# Side-chain changes in an antibody Fv against a bacterial DUF3081 protein

The target is a bacterial DUF3081 domain-containing protein.

Target sequence: MQNELDGKLLLNVYSKVEKNGQSVTTNNGAGFTLDGLTVSQGFDGYEVYYASSKVQLTLGFHHKWHSDAQNEKDMDAFIELIKHINNNY

Starting Fv, numbered sequentially along each chain: VH: QVQLVQSGAEVKKPGSSVKVSCKASGGSSDYVQYSWVRQAPGQGLEYLGWIRTNNGNTKYNEKFKGRVTITADKSTSTAYMELSSLRSEDTAVYYCARHYTPVSLGEKPENYWGQGTMVTVSS VL: DVVMTQSPLSLPVTLGQPASISCRSSQSLVQSSGDNALVWFQQRPGQSPRRLIYKASYRDSGVPDRFSGSGSGTDFTLKISRVEAEDVGVYYCMQAITPQHTFGQGTKLEIK

Computed backbone of the complex, before any changes:
Amino acid sequence: MQNELDGKLLLNVYSKVEKNGQSVTTNNGAGFTLDGLTVSQGFDGYEVYYASSKVQLTLGFHHKWHSDAQNEKDMDAFIELIKHINNNY
Amino acid sequence: QVQLVQSGAEVKKPGSSVKVSCKASGGSSDYVQYSWVRQAPGQGLEYLGWIRTNNGNTKYNEKFKGRVTITADKSTSTAYMELSSLRSEDTAVYYCARHYTPVSLGEKPENYWGQGTMVTVSS
Amino acid sequence: DVVMTQSPLSLPVTLGQPASISCRSSQSLVQSSGDNALVWFQQRPGQSPRRLIYKASYRDSGVPDRFSGSGSGTDFTLKISRVEAEDVGVYYCMQAITPQHTFGQGTKLEIK
Repeated sequence: MQNELDGKLLLNVYSKVEKNGQSVTTNNGAGFTLDGLTVSQGFDGYEVYYASSKVQLTLGFHHKWHSDAQNEKDMDAFIELIKHINNNY
Repeated sequence: QVQLVQSGAEVKKPGSSVKVSCKASGGSSDYVQYSWVRQAPGQGLEYLGWIRTNNGNTKYNEKFKGRVTITADKSTSTAYMELSSLRSEDTAVYYCARHYTPVSLGEKPENYWGQGTMVTVSS
Repeated sequence: DVVMTQSPLSLPVTLGQPASISCRSSQSLVQSSGDNALVWFQQRPGQSPRRLIYKASYRDSGVPDRFSGSGSGTDFTLKISRVEAEDVGVYYCMQAITPQHTFGQGTKLEIK
């Protein structure tokens, strides 16, 4: 059920937040925020970070990702946020 | 396979500027980072800065205090590095390097280097 | 600035024997993913640098398996299990944990 995220969707959303969002400073350096989703990149160019109020997700090479979601409800809300941005921008 | 070809050697006077080009053949121009590194004769590698083509963001080594400008033209797959207010200490081989950012789908991260451009600063 | 310190700076090695190069950073290179933002480069005489290892331990395409990288946090090692004549050159580590990347001083590997 939580496997609806793939690397292509996540990278598309990164581009949309970067293009349409506001610049912010994050713990990982410069980033962008849009509709409650904050994105940033690792400085080595191999990692992309996604953060909402309750979930942080890291996308690495070969499209492997890991999140810190505490429960399925928080993860489902995060997935909805990802899809919302992908579909509306 | 991506190949990076840099512009030719330059001899410059102190106080002038130099602009080195780095043209990529092959590969996608989206989501790439160009990096610039220099090497003074007999010395180690020194990082100058980078540019990401998807958003134009740059970062420069603060040692150069605004003397370095890095740009890219996606339509020609060419990156540029300009160093102003040249000093004799800027005599070095200047290298460009390129890799994808963010990580491309299903591909290993790849890193390509240009052949280097000798810049000599002398009176 | 993150300082990268290599040792030794000069490494004479007998052909066919192992070699080991150390790299130490002034701060942790651990990323949010748990990987380390540490890169190893080889520069053969008269050539451009070539990436050997990224994320501390992943070999780049076309790099022989006699090269291996290890370490985490602040201490990293590049090993060559059996040195060949073509391995002569200078080896650099570089941190990419900060936007301003920095290199170590380089380790010159020579066949004695």

The structures and binding effects described here, however plausible, are computed predictions rather than measurements.

## 1. Light-chain A96→G

Compared with the starting design, light-chain A96→G is predicted to bind worse. The alanine, in CDR-L3, rests against D44 in a target loop. Glycine removes the methyl group and loosens the backbone, and either could matter, but the candidate cannot be placed reliably on the target. Alanine stays.

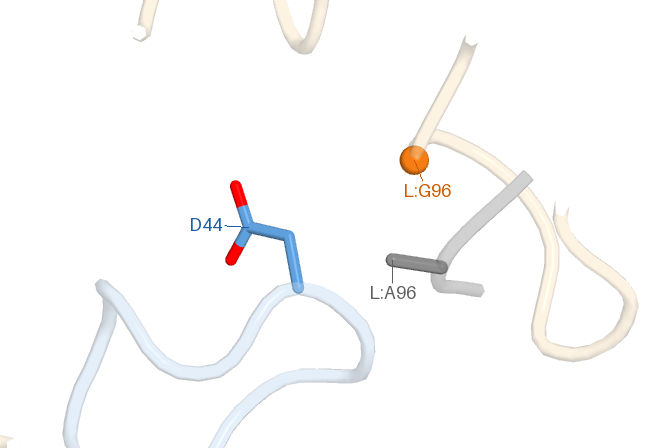
Light-chain A96→G beside target D44, with the old side chain gray, the new one orange and target residues blue. Each close-up shows one of several predicted models, with close polar atoms joined by dashes; a bond that most other predictions lack is treated as absent in the text.

## 2. Heavy-chain V103→L

For heavy-chain V103→L, the computed verdict is a greatly improved binder. Valine in this CDR-H3 position only grazes target L11, whereas leucine packs against helical L11 and Y14 and strand residue V48. Its extra carbon probably supplies the reach to bury this hydrophobic patch.

Heavy-chain Y31, H99 and P102 also gain packing on target L11, G45 and L59, respectively. Some contacts lapse, including the salt bridge from light-chain K55 to target D44. This candidate becomes the running best.

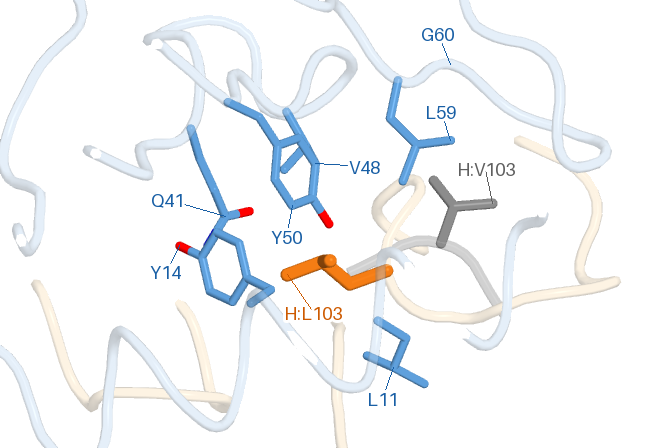
Heavy-chain V103→L among target residues including L11, Y14 and V48.

## 3. Heavy-chain N57→M

Predicted binding shows essentially no change with heavy-chain N57→M. Either side chain at this CDR-H2 position merely brushes target A30, so methionine apparently finds little to bury. Light-chain Q31 loses a hydrogen bond to target E47 without evident cost. The running best keeps asparagine.

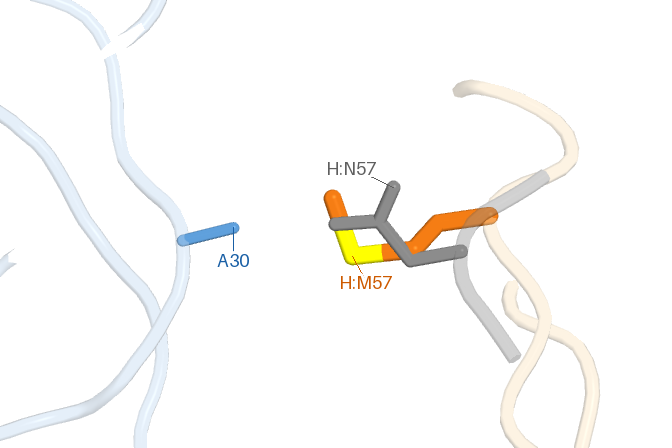
Heavy-chain N57→M near target A30.

## 4. Heavy-chain R52→F

Checked computationally, heavy-chain R52→F looks like an upgrade. The CDR-H2 arginine lies against target Q41 and hydrogen-bonds to the backbone of G42 and F43. Phenylalanine gives up those bonds but packs against both Q41 and G45, where the absence of a side chain may let a flat ring approach closely.

The target loop finds other polar partners, as heavy-chain Q33 bonds to the backbone of target F43 and heavy-chain H99 to that of D44. The change is carried forward.

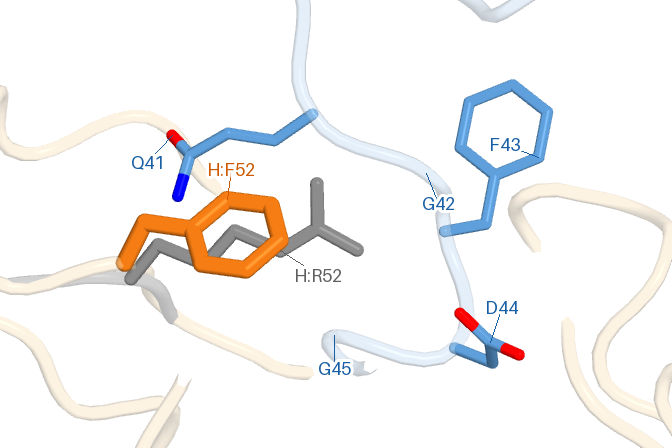
Heavy-chain R52→F beside target residues Q41 through G45.

## 5. Heavy-chain L103→V

Heavy-chain L103→V seems to diminish predicted affinity sharply. Leucine spans target L11, Y14 and V48, while the valine candidate has no dependable modelled position on the target. The result agrees with candidate 2 and suggests that reach still matters with heavy-chain F52 present. Leucine is retained.

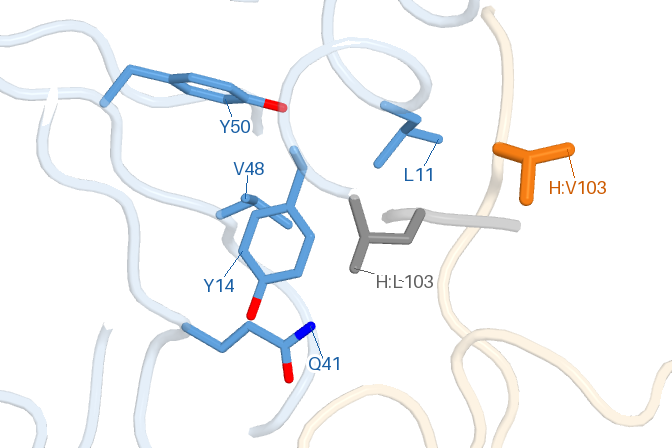
Heavy-chain L103→V with target L11, Y14, Q41, V48 and Y50.

## 6. Heavy-chain N54→Y

If the binder acquires heavy-chain N54→Y, the complex is expected to be much less stable. The small CDR-H2 amide hydrogen-bonds to target E18 and Q41, and tyrosine exchanges those bonds for packing on target Y14.

The backbone bonds from heavy-chain Q33 and H99 also disappear, as does the contact of heavy-chain F52 with target G45. The bulky ring probably disturbs the surrounding polar network, and the change is dropped.

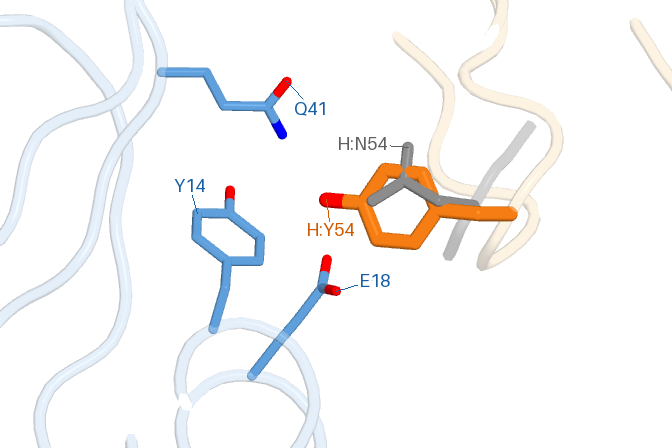
Heavy-chain N54→Y near target Y14, E18 and Q41, with the old binder laid onto the new pose.

## 7. Heavy-chain P102→F

Against the running best, heavy-chain P102→F is predicted to be about equivalent. This CDR-H3 proline contacts target Y46 through V48 and L59 through F61. Phenylalanine packs against L11 and V48, and its backbone hydrogen-bonds to that of target G45.

CDR-H2 gains contacts with target E18, Q41 and F43, but heavy-chain Y31 and L103 lose their hold on target L11. Gains and losses appear to cancel, and proline stays.

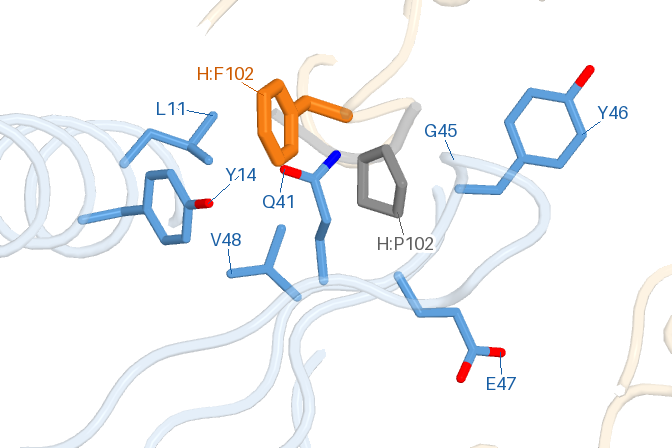
Heavy-chain P102→F among target residues including L11, G45, Y46 and V48.

## 8. Heavy-chain P109→F

The modelled verdict on heavy-chain P109→F is a severely impaired binder. Proline, late in CDR-H3, sits against target F61, and phenylalanine reaches both F61 and Y46. Although further contacts form elsewhere, heavy-chain P102 loses target F61, and heavy-chain L105 loses G7 and K8 on the target helix. Proline may hold CDR-H3 in a shape worth more than the added contacts, and it remains in the running best.

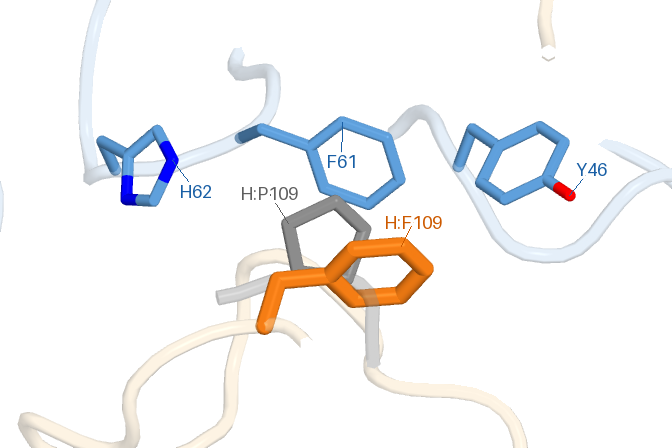
Heavy-chain P109→F beside target Y46, F61 and H62.

## 9. Heavy-chain L103→W

Computed binding shows a large decrease with heavy-chain L103→W. Tryptophan still meets target L11 and Y14 but misses V48, while heavy-chain H99 and P102 lose their packing on target G45 and L59, respectively. The patch seems to select for shape as well as hydrophobicity, with the broad, rigid indole fitting poorly. Leucine is kept.

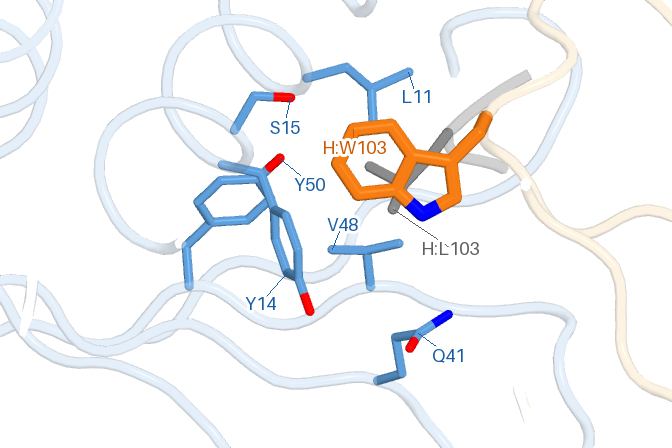
Heavy-chain L103→W among target residues including L11, Y14, S15 and V48.

## 10. Heavy-chain L103→K

In the calculation, heavy-chain L103→K looks like a major downgrade. No trustworthy arrangement of the complex emerges, so lysine's contacts are unknown. A likely difficulty is the cost of burying a charge where leucine meets target L11, Y14 and V48. The running best is unchanged.

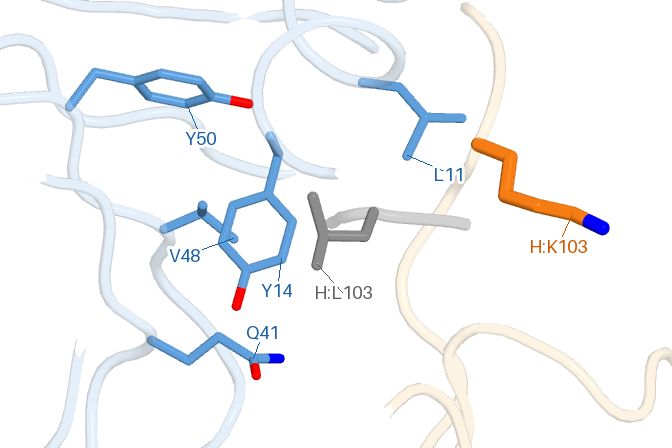
Heavy-chain L103→K laid onto the earlier design's pose, near target L11, Y14 and V48.

## 11. Light-chain S32→P

Light-chain S32→P appears to enhance modelled affinity. The CDR-L1 serine hydrogen-bonds to target Q56, whereas proline lies against Y49 on a target strand. Proline rings pair well with aromatic side chains, and the restricted backbone may also steady the loop. Heavy-chain P102 loses its contact with target E47, but the candidate becomes the running best.

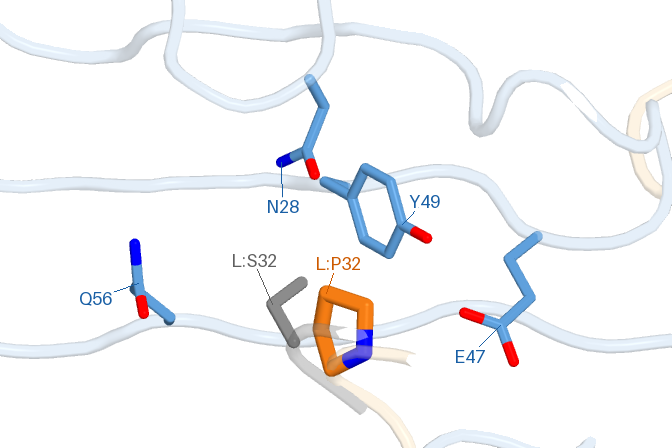
Light-chain S32→P with target N28, E47, Y49 and Q56.

## 12. Heavy-chain N57→D

With heavy-chain N57→D, the complex is expected to be less stable. Aspartate, like asparagine, scarcely reaches target A30, but heavy-chain N55 loses its hydrogen bond to target E18 and heavy-chain H99 its packing on target G45. Since neutral methionine is tolerated here, the problem may be added negative charge facing an acidic target surface. Asparagine stays.

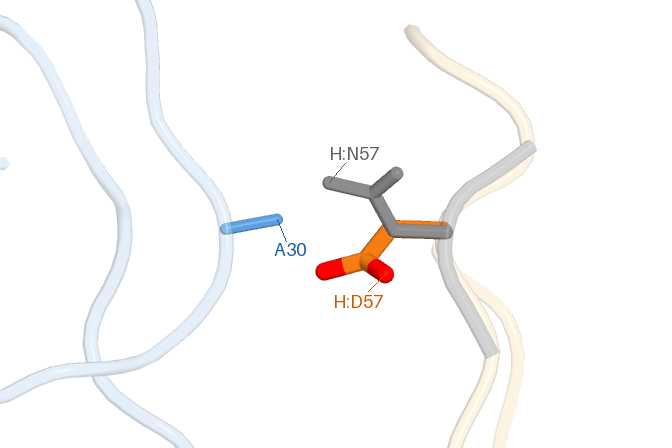
Heavy-chain N57→D near target A30.

## 13. Heavy-chain L103→V

Relative to the running best, which now carries light-chain P32, heavy-chain L103→V is predicted to bind far worse. Valine here contacts target L11, Y14 and Q41 but falls short of V48. Heavy-chain Y31, Q33 and H99 lose contacts too, and new packing by light-chain K55 and Y58 on target F61 apparently cannot compensate. Leucine's bridge from helix to strand again seems important, and it is retained.

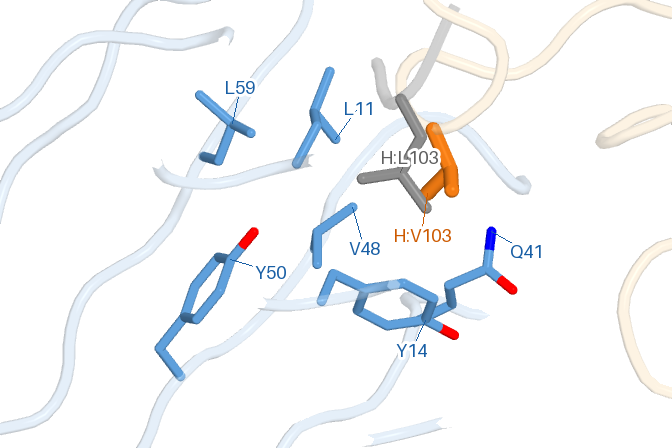
Heavy-chain L103→V among target residues including L11, Y14, Q41 and V48.

## 14. Heavy-chain Y100→P

For heavy-chain Y100→P, the predicted verdict is an improved binder. Both residues only skim target G45 and F61, so the contacts do not explain the gain. One possibility is that proline predisposes CDR-H3 to its bound shape. The change is carried forward.

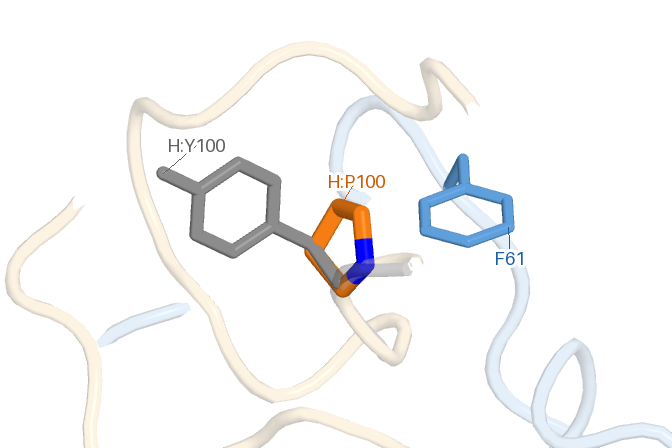
Heavy-chain Y100→P near target F61.

## 15. Heavy-chain F52→G

Heavy-chain F52→G seems to reduce computed affinity greatly. Glycine makes no lasting contact where the ring covers target Q41 and G45. Hydrogen bonds from heavy-chain Q33 to the target F43 backbone and from heavy-chain N54 to target Q41 also vanish, suggesting that the ring supports its polar neighbours. Phenylalanine stays.

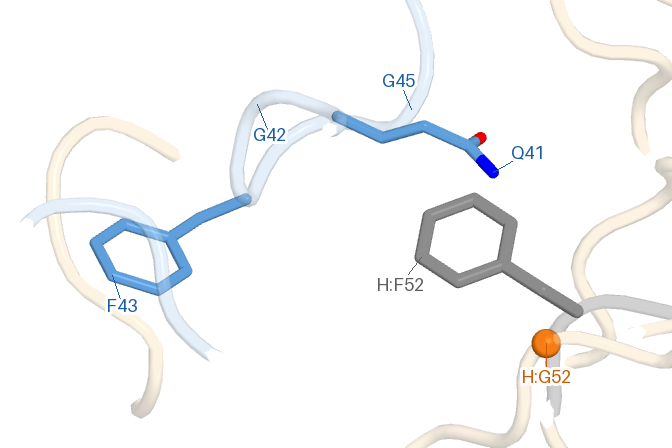
Heavy-chain F52→G beside target Q41, G42, F43 and G45.

## What the target wants from a binder

The best design overall is candidate 14, which combines heavy-chain R52→F, Y100→P and V103→L with light-chain S32→P. It is predicted to bind far better than the start, and its interface is modelled with confidence.

Final sequence: VH: QVQLVQSGAEVKKPGSSVKVSCKASGGSSDYVQYSWVRQAPGQGLEYLGWIFTNNGNTKYNEKFKGRVTITADKSTSTAYMELSSLRSEDTAVYYCARHPTPLSLGEKPENYWGQGTMVTVSS VL: DVVMTQSPLSLPVTLGQPASISCRSSQSLVQPSGDNALVWFQQRPGQSPRRLIYKASYRDSGVPDRFSGSGSGTDFTLKISRVEAEDVGVYYCMQAITPQHTFGQGTKLEIK

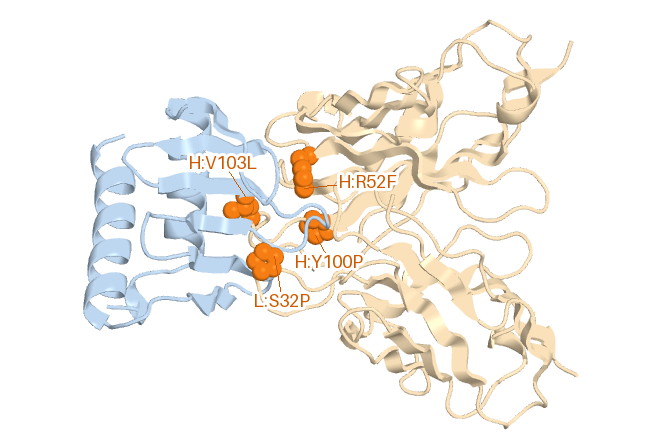
The whole final complex, with the target pale blue, the binder pale orange and side chains that differ from the start as orange spheres.

The predictions most clearly favor a medium-sized aliphatic side chain at heavy-chain 103, where leucine spans target L11, Y14 and V48. Shorter valine, bulkier tryptophan and charged lysine all fare much worse.

Along target Q41 to G45, they favor close packing supported by hydrogen bonds. An aromatic ring at heavy-chain 52 and alanine at light-chain 96 supply packing, while heavy-chain Q33 and H99 and light-chain H101 bond to the target backbone. A small amide at heavy-chain 54 links target Q41 and E18.

Proline is preferred at heavy-chain 109 and light-chain 32, against target F61 and Y49 respectively, and at heavy-chain 100, perhaps for loop shape. Heavy-chain 102 accepts proline or phenylalanine, and heavy-chain 57 asparagine or methionine. The predictions argue against glycine at heavy-chain 52 or light-chain 96, large rings at heavy-chain 54 or 109, and aspartate at heavy-chain 57.